# Reading a nanobody interface on a Paenibacillus DUF2185 protein

The target was a DUF2185 domain-containing protein from Paenibacillus: MSKSWSFEDPENLAVFTTREILERVKPIKYVSHDEEDGAWQFHTGEHTKEEDARIITLEEATKIDPSIFELANLPLGWIAFRRDKTEEWTREKY

The starting binder was a nanobody of 119 residues: QLQLQESGPGLVKPSETLSLTCTVSGGSISDGSVLWGWIRQPPGKGLEWIGHIAYGGITNYEPSLENRVTISVDTSKNQFSLKLSSVTAADTAVYYCARREALGRLAHRGQGTLVTVSS

Backbone model:
Amino acid sequence: MSKSWSFEDPENLAVFTTREILERVKPIKYVSHDEEDGAWQFHTGEHTKEEDARIITLEEATKIDPSIFELANLPLGWIAFRRDKTEEWTREKY
Amino acid sequence: QLQLQESGPGLVKPSETLSLTCTVSGGSISDGSVLWGWIRQPPGKGLEWIGHIAYGGITNYEPSLENRVTISVDTSKNQFSLKLSSVTAADTAVYYCARREALGRLAHRGQGTLVTVSS
């Protein structure tokens, strides 16, 4: 059976990401759970051009990189980052 | 220049529906890379997120408000709107519409409009 949904947010929550993550060219290395509006963002950790911003569902993000399920309990106002996809997430209150 | 302008009644009676419209100029409501949202600031309190809508129709609302809130888009007028039903004095606040970008936490918001809920 598939892994159960562990986020408190619904599967269809709109989340931010980038073209490079959608195209699987670069990994997710920076995640934020924003206090202002509850938004989730999934970034490469590098500068992102405005034209490369994308909105997808949270479920789509978990399919691109299931390791973000480790961050399902990341509190509002926190970030998580790593140097590459083989390292553990470092969590920090923003 | 991108601008967001709130409009709607400044006084709403208890139990009625608060209805606001945000008119977007200098940009397109059909931009699929941003979220269009509403936030508010009650007197003496911090900003509170109400909800947002992505172009394409996905809406996400603050859970405590979810059963009273509707956010919708009118692409022909380049507008999006807020309806908050069954208001009480606790809903008195300055209401802001906002364009939320992926690269910034909060990019642009309107000037805000005070809505008072009072008998």

The site combined a hydrophobic patch, formed by target Leu13, Ala14, Phe16 and Ile55, with the acidic target residues Asp34, Glu36, Asp37 and Glu50. Two of the nanobody's binding loops, CDR1 and CDR2, lay against the patch, while CDR3 reached both the patch and the acids. Residues are numbered sequentially along each chain, without an antibody numbering scheme.

Every structure and outcome here was computed, and none was confirmed by experiment. Each variant was made from the best design so far, called the baseline.

## The loops around target Phe16, Ile55 and Glu50

The first variant combined L35H, R99Y and G104S, and was predicted to bind far more weakly than the baseline. Binder Leu35 had rested against target Phe16 and Ile55, while binder Arg99 and Gly104 had only grazed target Glu50 and Gln41, respectively. The variant could not be placed reliably on the target. A polar histidine may have suited the hydrophobic patch poorly, but its effect could not be separated from the other two.

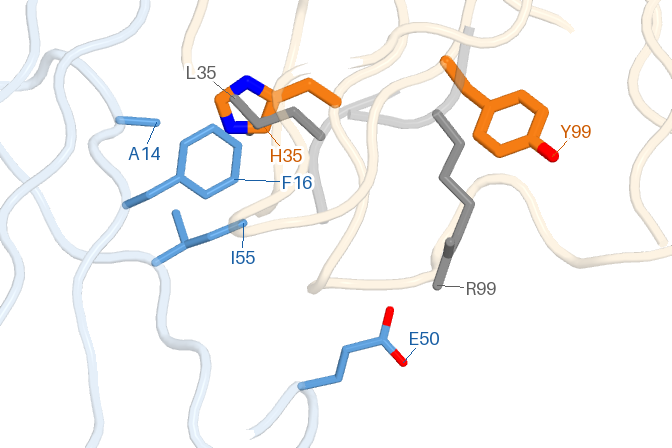
L35H and R99Y are shown near target Ala14, Phe16, Glu50 and Ile55, with old side chains gray, new ones orange and target residues blue. Only one of the repeated predictions is pictured each time, with dashes for its possible hydrogen bonds; some don't hold up in repeat predictions, and the text doesn't count them.

Carrying V34Y, L35I and N60E, the nanobody was expected to be a far weaker binder than the baseline. Binder Val34 had lightly touched the same target residues as Leu35, and binder Asn60 had leaned on target Leu13 while hydrogen bonding to the backbone of Ala14. No dependable arrangement emerged, so the loss could have come from reshaping CDR1, adding an acid to CDR2, or both.

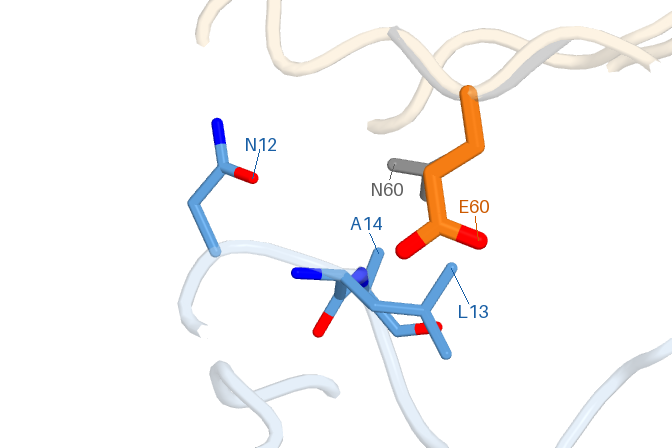
N60E is overlaid on the earlier design's pose, beside target Asn12, Leu13 and Ala14.

With E101D present, the binder's predicted hold on the target loosened. Binder Glu101 had sat close to target Glu50, an unfavorable pairing of like charges. Aspartate kept that charge on a shorter side chain, so it may have offered no relief. The modelled complex was too uncertain to show why it did worse.

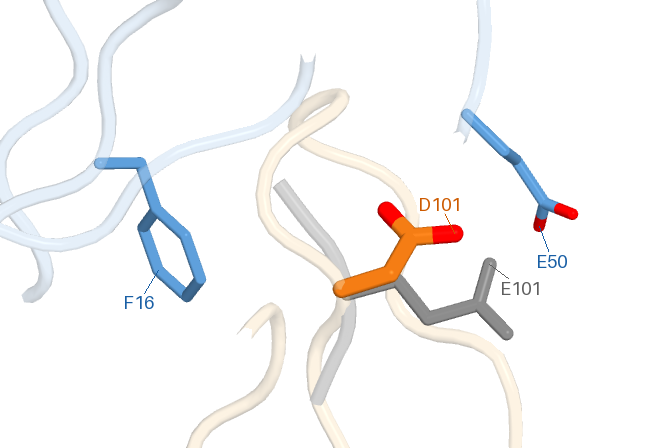
E101D is shown with target Phe16 and Glu50.

Swapping in G32K, E101Y and G104I also left a weaker predicted binder, with no trustworthy placement. Tyrosine removed the negative charge near target Glu50, but binder Gly32 and Gly104, which had skimmed target Ile55 and Gln41, both acquired large side chains. Glycine permits backbone shapes that other residues resist, so strained loops were one possible cause.

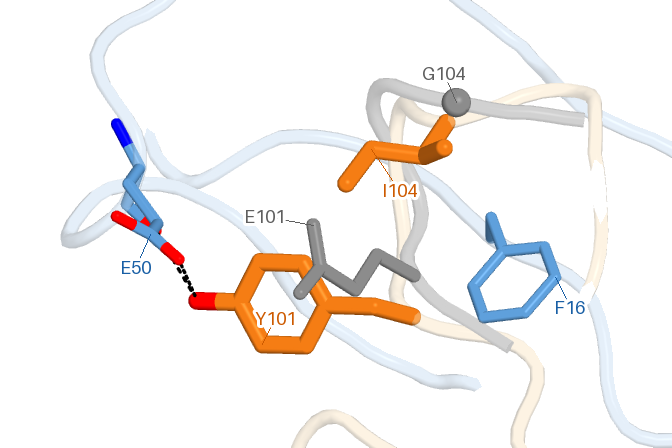
E101Y and G104I are shown with target Phe16 and Glu50.

## CDR2 and CDR1 along the hydrophobic patch

The A54L variant was computed to bind about as tightly as the baseline. Binder Leu54 lay against target Ile55, as alanine had. Elsewhere, binder Leu47 and Arg109 picked up target Glu36 and the backbone of binder Gly104 hydrogen bonded to target Gln41, while binder Ser33 lost its packing against target Ala53. The larger side chain seemed to fit without net benefit, and the starting design remained the baseline.

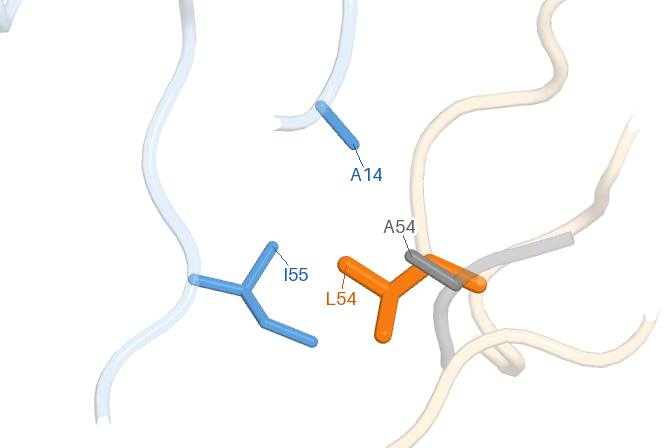
A54L is shown with target Ala14 and Ile55.

Relative to the baseline, N60L made the nanobody a poorer predicted binder. Leucine might have suited target Leu13, but its side chain could not replace the hydrogen bond from binder Asn60 to the backbone of target Ala14. This suggested that hydrophobic contact alone was insufficient here, although the variant's own contacts could not be established.

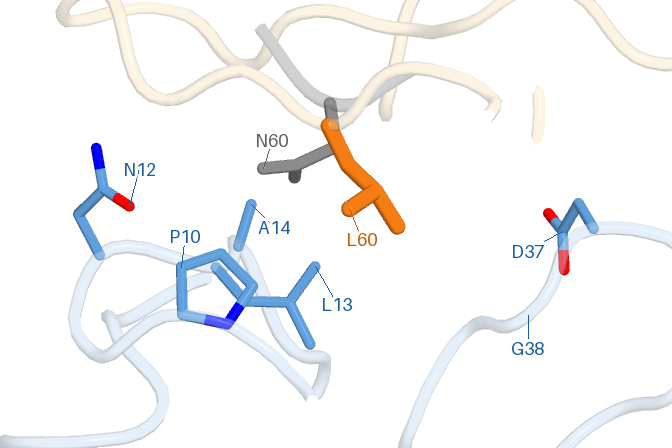
N60L is shown with target Pro10, Asn12, Leu13, Ala14, Asp37 and Gly38.

N60K was evaluated next and was predicted to bind more strongly, becoming the new baseline. Binder Lys60 gave up the bond to target Ala14 but still lay along Leu13. It also formed a salt bridge with target Asp9 and hydrogen bonds to target His33 and the backbone of Gly38. Binder Trp49 settled against target Glu36 and Gly38, and binder His52 bonded to the backbone of target Asp37, though binder Ser33 slipped off target Ala53. Lysine probably suited the position because its hydrocarbon stem could cover a hydrophobic neighbor while its charged tip reached an acid.

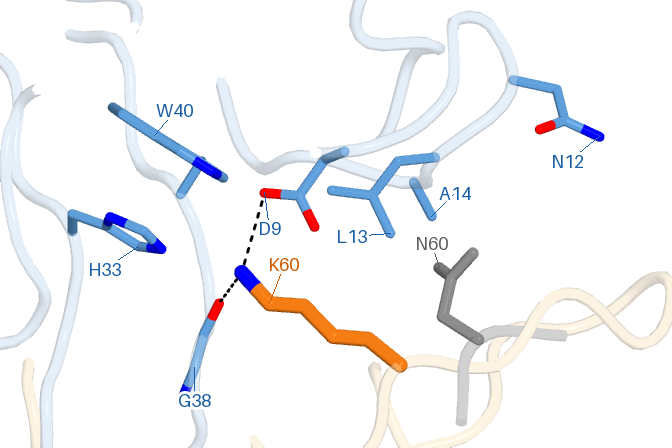
N60K is shown with target Asp9, Leu13, Ala14, His33 and Gly38.

Carrying S33A, the nanobody was predicted to bind much as the baseline did, and the mutation was not kept. Binder Ser33 had only brushed target Phe16 and Ile55. Alanine did likewise and added a faint contact with target Ala53, while binder Leu35 lost its packing against target Ile55. The serine hydroxyl apparently contributed little.

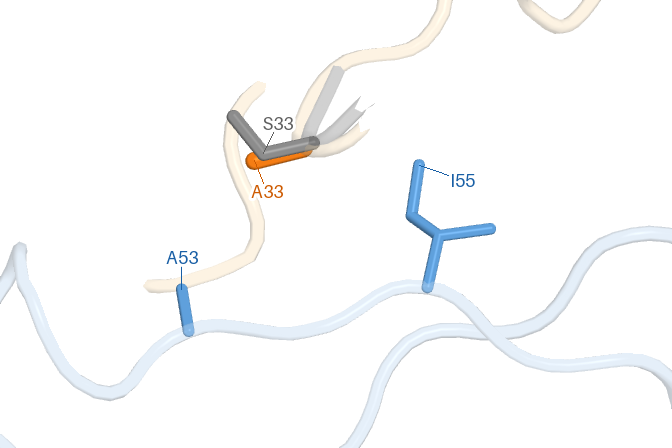
S33A is shown with target Ala53 and Ile55.

## CDR3 at target Asp34, Asp37 and Gln41

With R100N present, the modelled hold on the target loosened sharply. Binder Arg100 had stretched across target Phe16 and Asp37, making salt bridges with both Asp34 and Asp37. Short, neutral asparagine could supply neither the reach nor the charge, which plausibly explained why no convincing complex was found.

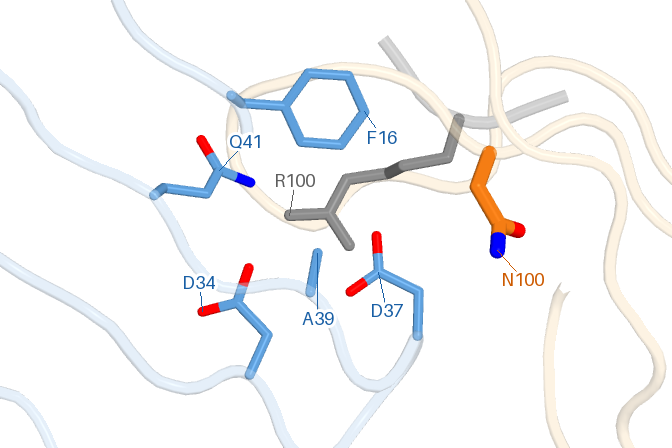
R100N is shown with target Phe16, Asp34, Asp37, Ala39 and Gln41.

Swapping in S33G, R100Y and G104D left the nanobody a weaker binder in the prediction. Binder Tyr100 still met target Asp37 and hydrogen bonded to the backbone of Glu36, but the salt bridges were gone. Binder Asp104 made no lasting contact, whereas the baseline's glycine had bonded to target Gln41 through its backbone. Binder Gly33 stayed peripheral, and Leu35 eased off target Ile55. New contacts from binder Trp49 and His52 to target Asp37 and Gly38 apparently did not offset these losses.

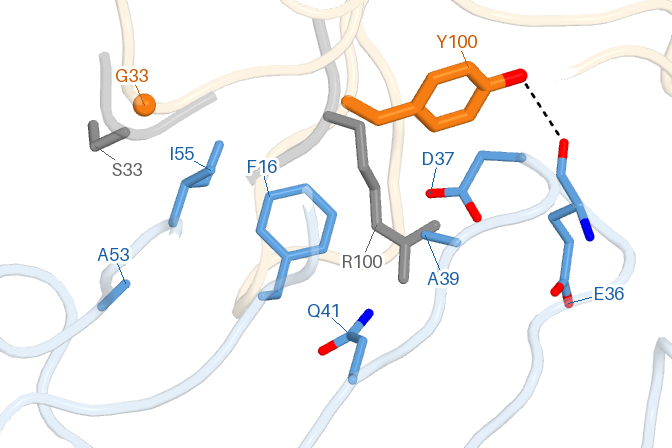
R100Y and S33G are shown with target Phe16, Glu36, Asp37, Ala53 and Ile55.

The variant with S33V, A102R and R105F was computed to bind far less tightly than the baseline. Binder Ala102 had nestled against target Phe16, whereas binder Ser33 was marginal and Arg105 only just reached target Glu36 and Tyr94. An arginine may have been too large for the space beside Phe16, but with three mutations and an unresolved placement, that remained a guess.

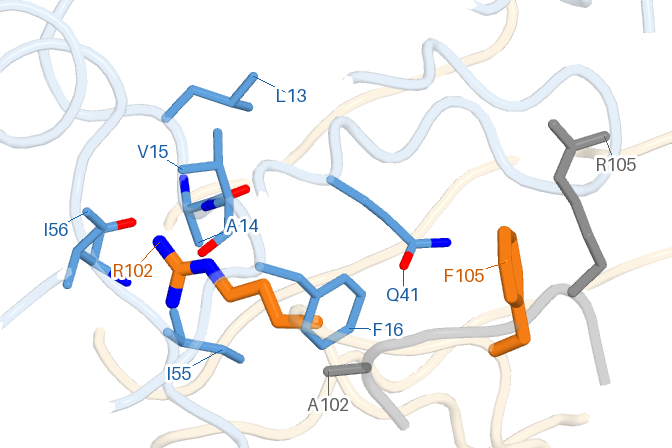
R105F and A102R are overlaid on the earlier design's pose, with target Leu13, Ala14, Phe16, Gln41 and Ile55.

Relative to the baseline, S33A, R100K and L103G made a far better predicted binder, and all three were carried forward. Binder Ala33 now sat against target Ala53, and binder Lys100 preserved arginine's packing and its salt bridges to target Asp34 and Asp37. Binder Gly103 surrendered leucine's contacts with target His43 and Thr48 but kept the backbone hydrogen bond to Gln41.

The contacts did not explain so large a gain. Because S33A alone had been neutral, the benefit probably involved one or both CDR3 mutations, perhaps through a more comfortable loop shape, but neither was tested separately.

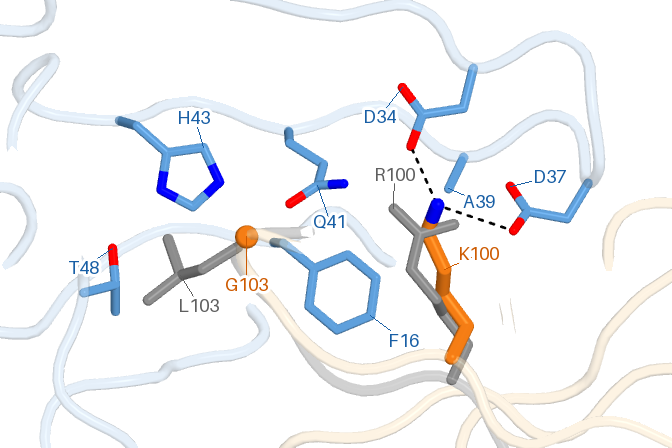
R100K and L103G are shown with target Phe16, Asp34, Asp37, Gln41, His43 and Thr48.

Carrying A102D, G103Y and R105W, the nanobody was expected to bind far more weakly than this new baseline, and its position on the target became uncertain. Binder Ala102 had contacted target Phe16, binder Gly103 had bonded to target Gln41, and binder Arg105 had rested on target Tyr94. Burying an aspartate against an aromatic ring is usually costly, and two bulky new side chains may also have distorted the loop.

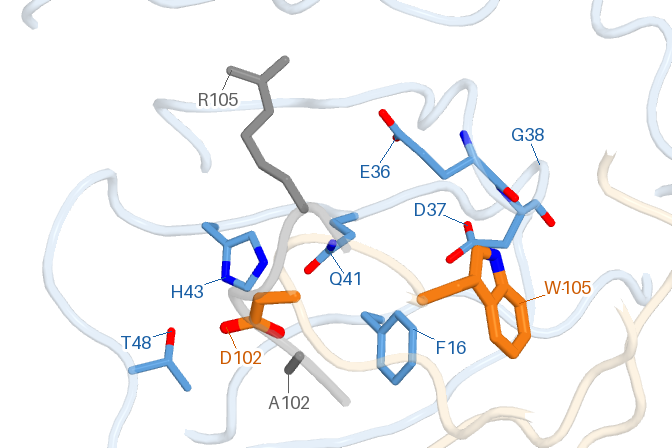
R105W and A102D are overlaid on the earlier design's pose, with target Phe16, Glu36, Asp37, Gln41 and His43.

## Side chains surrounding target Asp37

With A107Y present, the predicted hold tightened greatly, and this variant became the baseline. Binder Ala107 had made no consistent contact, whereas tyrosine both lay against target Asp37 and hydrogen bonded to it. Its ring and hydroxyl probably bridged a gap that alanine was too short to span.

The rest of the interface shifted too. Binder Ala33, Ala54 and Ile58 gained packing against target Arg54, Ile55 and Ala14, respectively. Binder Leu35 and Trp49 drew back from target Ile55 and Gly38, and binder His52 lost its bond to the backbone of target Asp37.

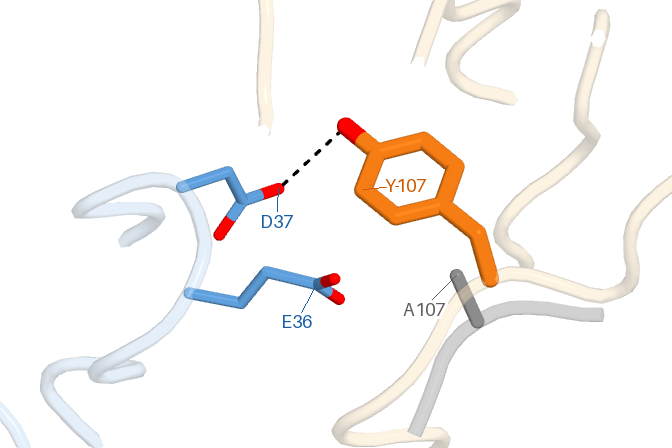
A107Y is shown with target Glu36 and Asp37.

Swapping in K100S left a far weaker predicted binder, with no well-defined complex. Binder Lys100 had lain against target Phe16 and paired with Asp34 and Asp37, roles that a small, uncharged serine was unlikely to fill. Together with the asparagine and tyrosine variants, this pointed to a need for a long, positively charged side chain.

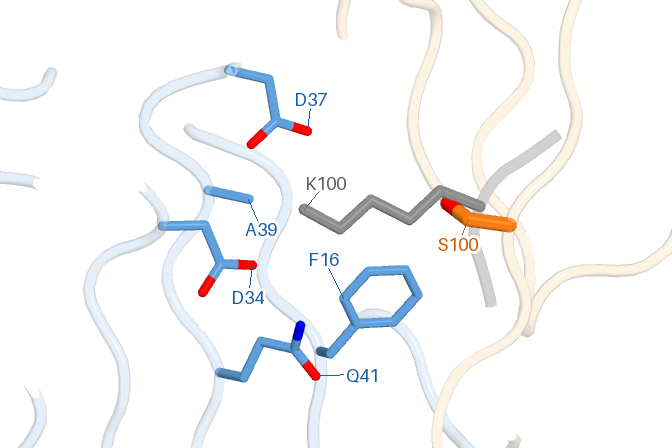
K100S is overlaid on the earlier design's pose, beside target Phe16, Asp34, Asp37, Ala39 and Gln41.

The K60Y variant was computed to bind less tightly than the baseline and was set aside. Binder Tyr60 covered target Pro10 and Leu13, and binder Leu106 gained contact with target Glu36. However, lysine's salt bridge to target Asp9 and its hydrogen bonds to the backbone of Asp37 and Gly38 disappeared. As with leucine at this position, packing seemed a poor substitute for polar bonds.

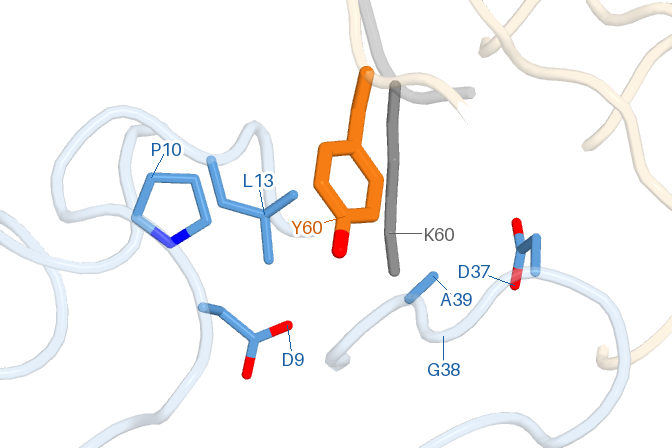
K60Y is shown with target Asp9, Pro10, Leu13, Asp37, Gly38 and Ala39.

## The interface as a whole

The best design carried S33A, N60K, R100K, L103G and A107Y. It was predicted to bind far more strongly than the starting nanobody, and its interface was modelled with confidence.

Its sequence was: QLQLQESGPGLVKPSETLSLTCTVSGGSISDGAVLWGWIRQPPGKGLEWIGHIAYGGITKYEPSLENRVTISVDTSKNQFSLKLSSVTAADTAVYYCARKEAGGRLYHRGQGTLVTVSS

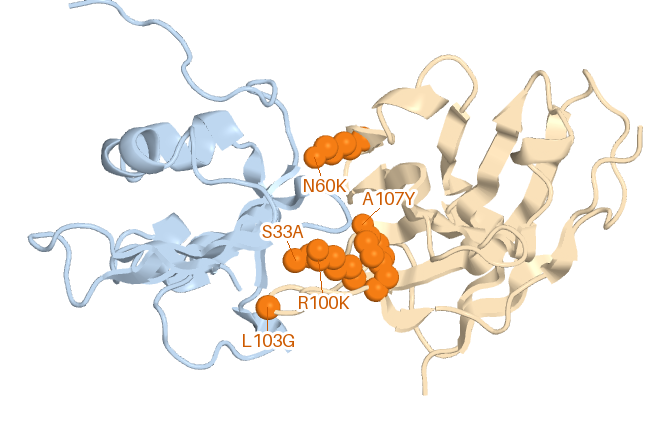
The whole final complex is shown with the target pale blue, the binder pale orange and the side chains that differ from the start as orange spheres.

The predictions favored a binder that surrounded the target's aspartates with positive charges and hydrogen bond donors. Binder position 100 called for a long cation to meet target Asp34 and Asp37, position 60 for a lysine reaching target Asp9, and position 107 for a tyrosine against target Asp37. Around these, binder Ala33, Leu35, Ala54, Ile58 and Ala102 covered the hydrophobic surface with small or aliphatic side chains, while binder Gly103 and Gly104 offered their backbones to target Gln41.

The clearest things to avoid, according to the predictions, were removing the charge at binder position 100 and trading polar bonds for packing at position 60. Replacing binder Leu35, putting a charge at 102, or adding side chains to the CDR3 glycines also accompanied weaker predicted binding, though only in variants with several mutations, so those warnings were less certain.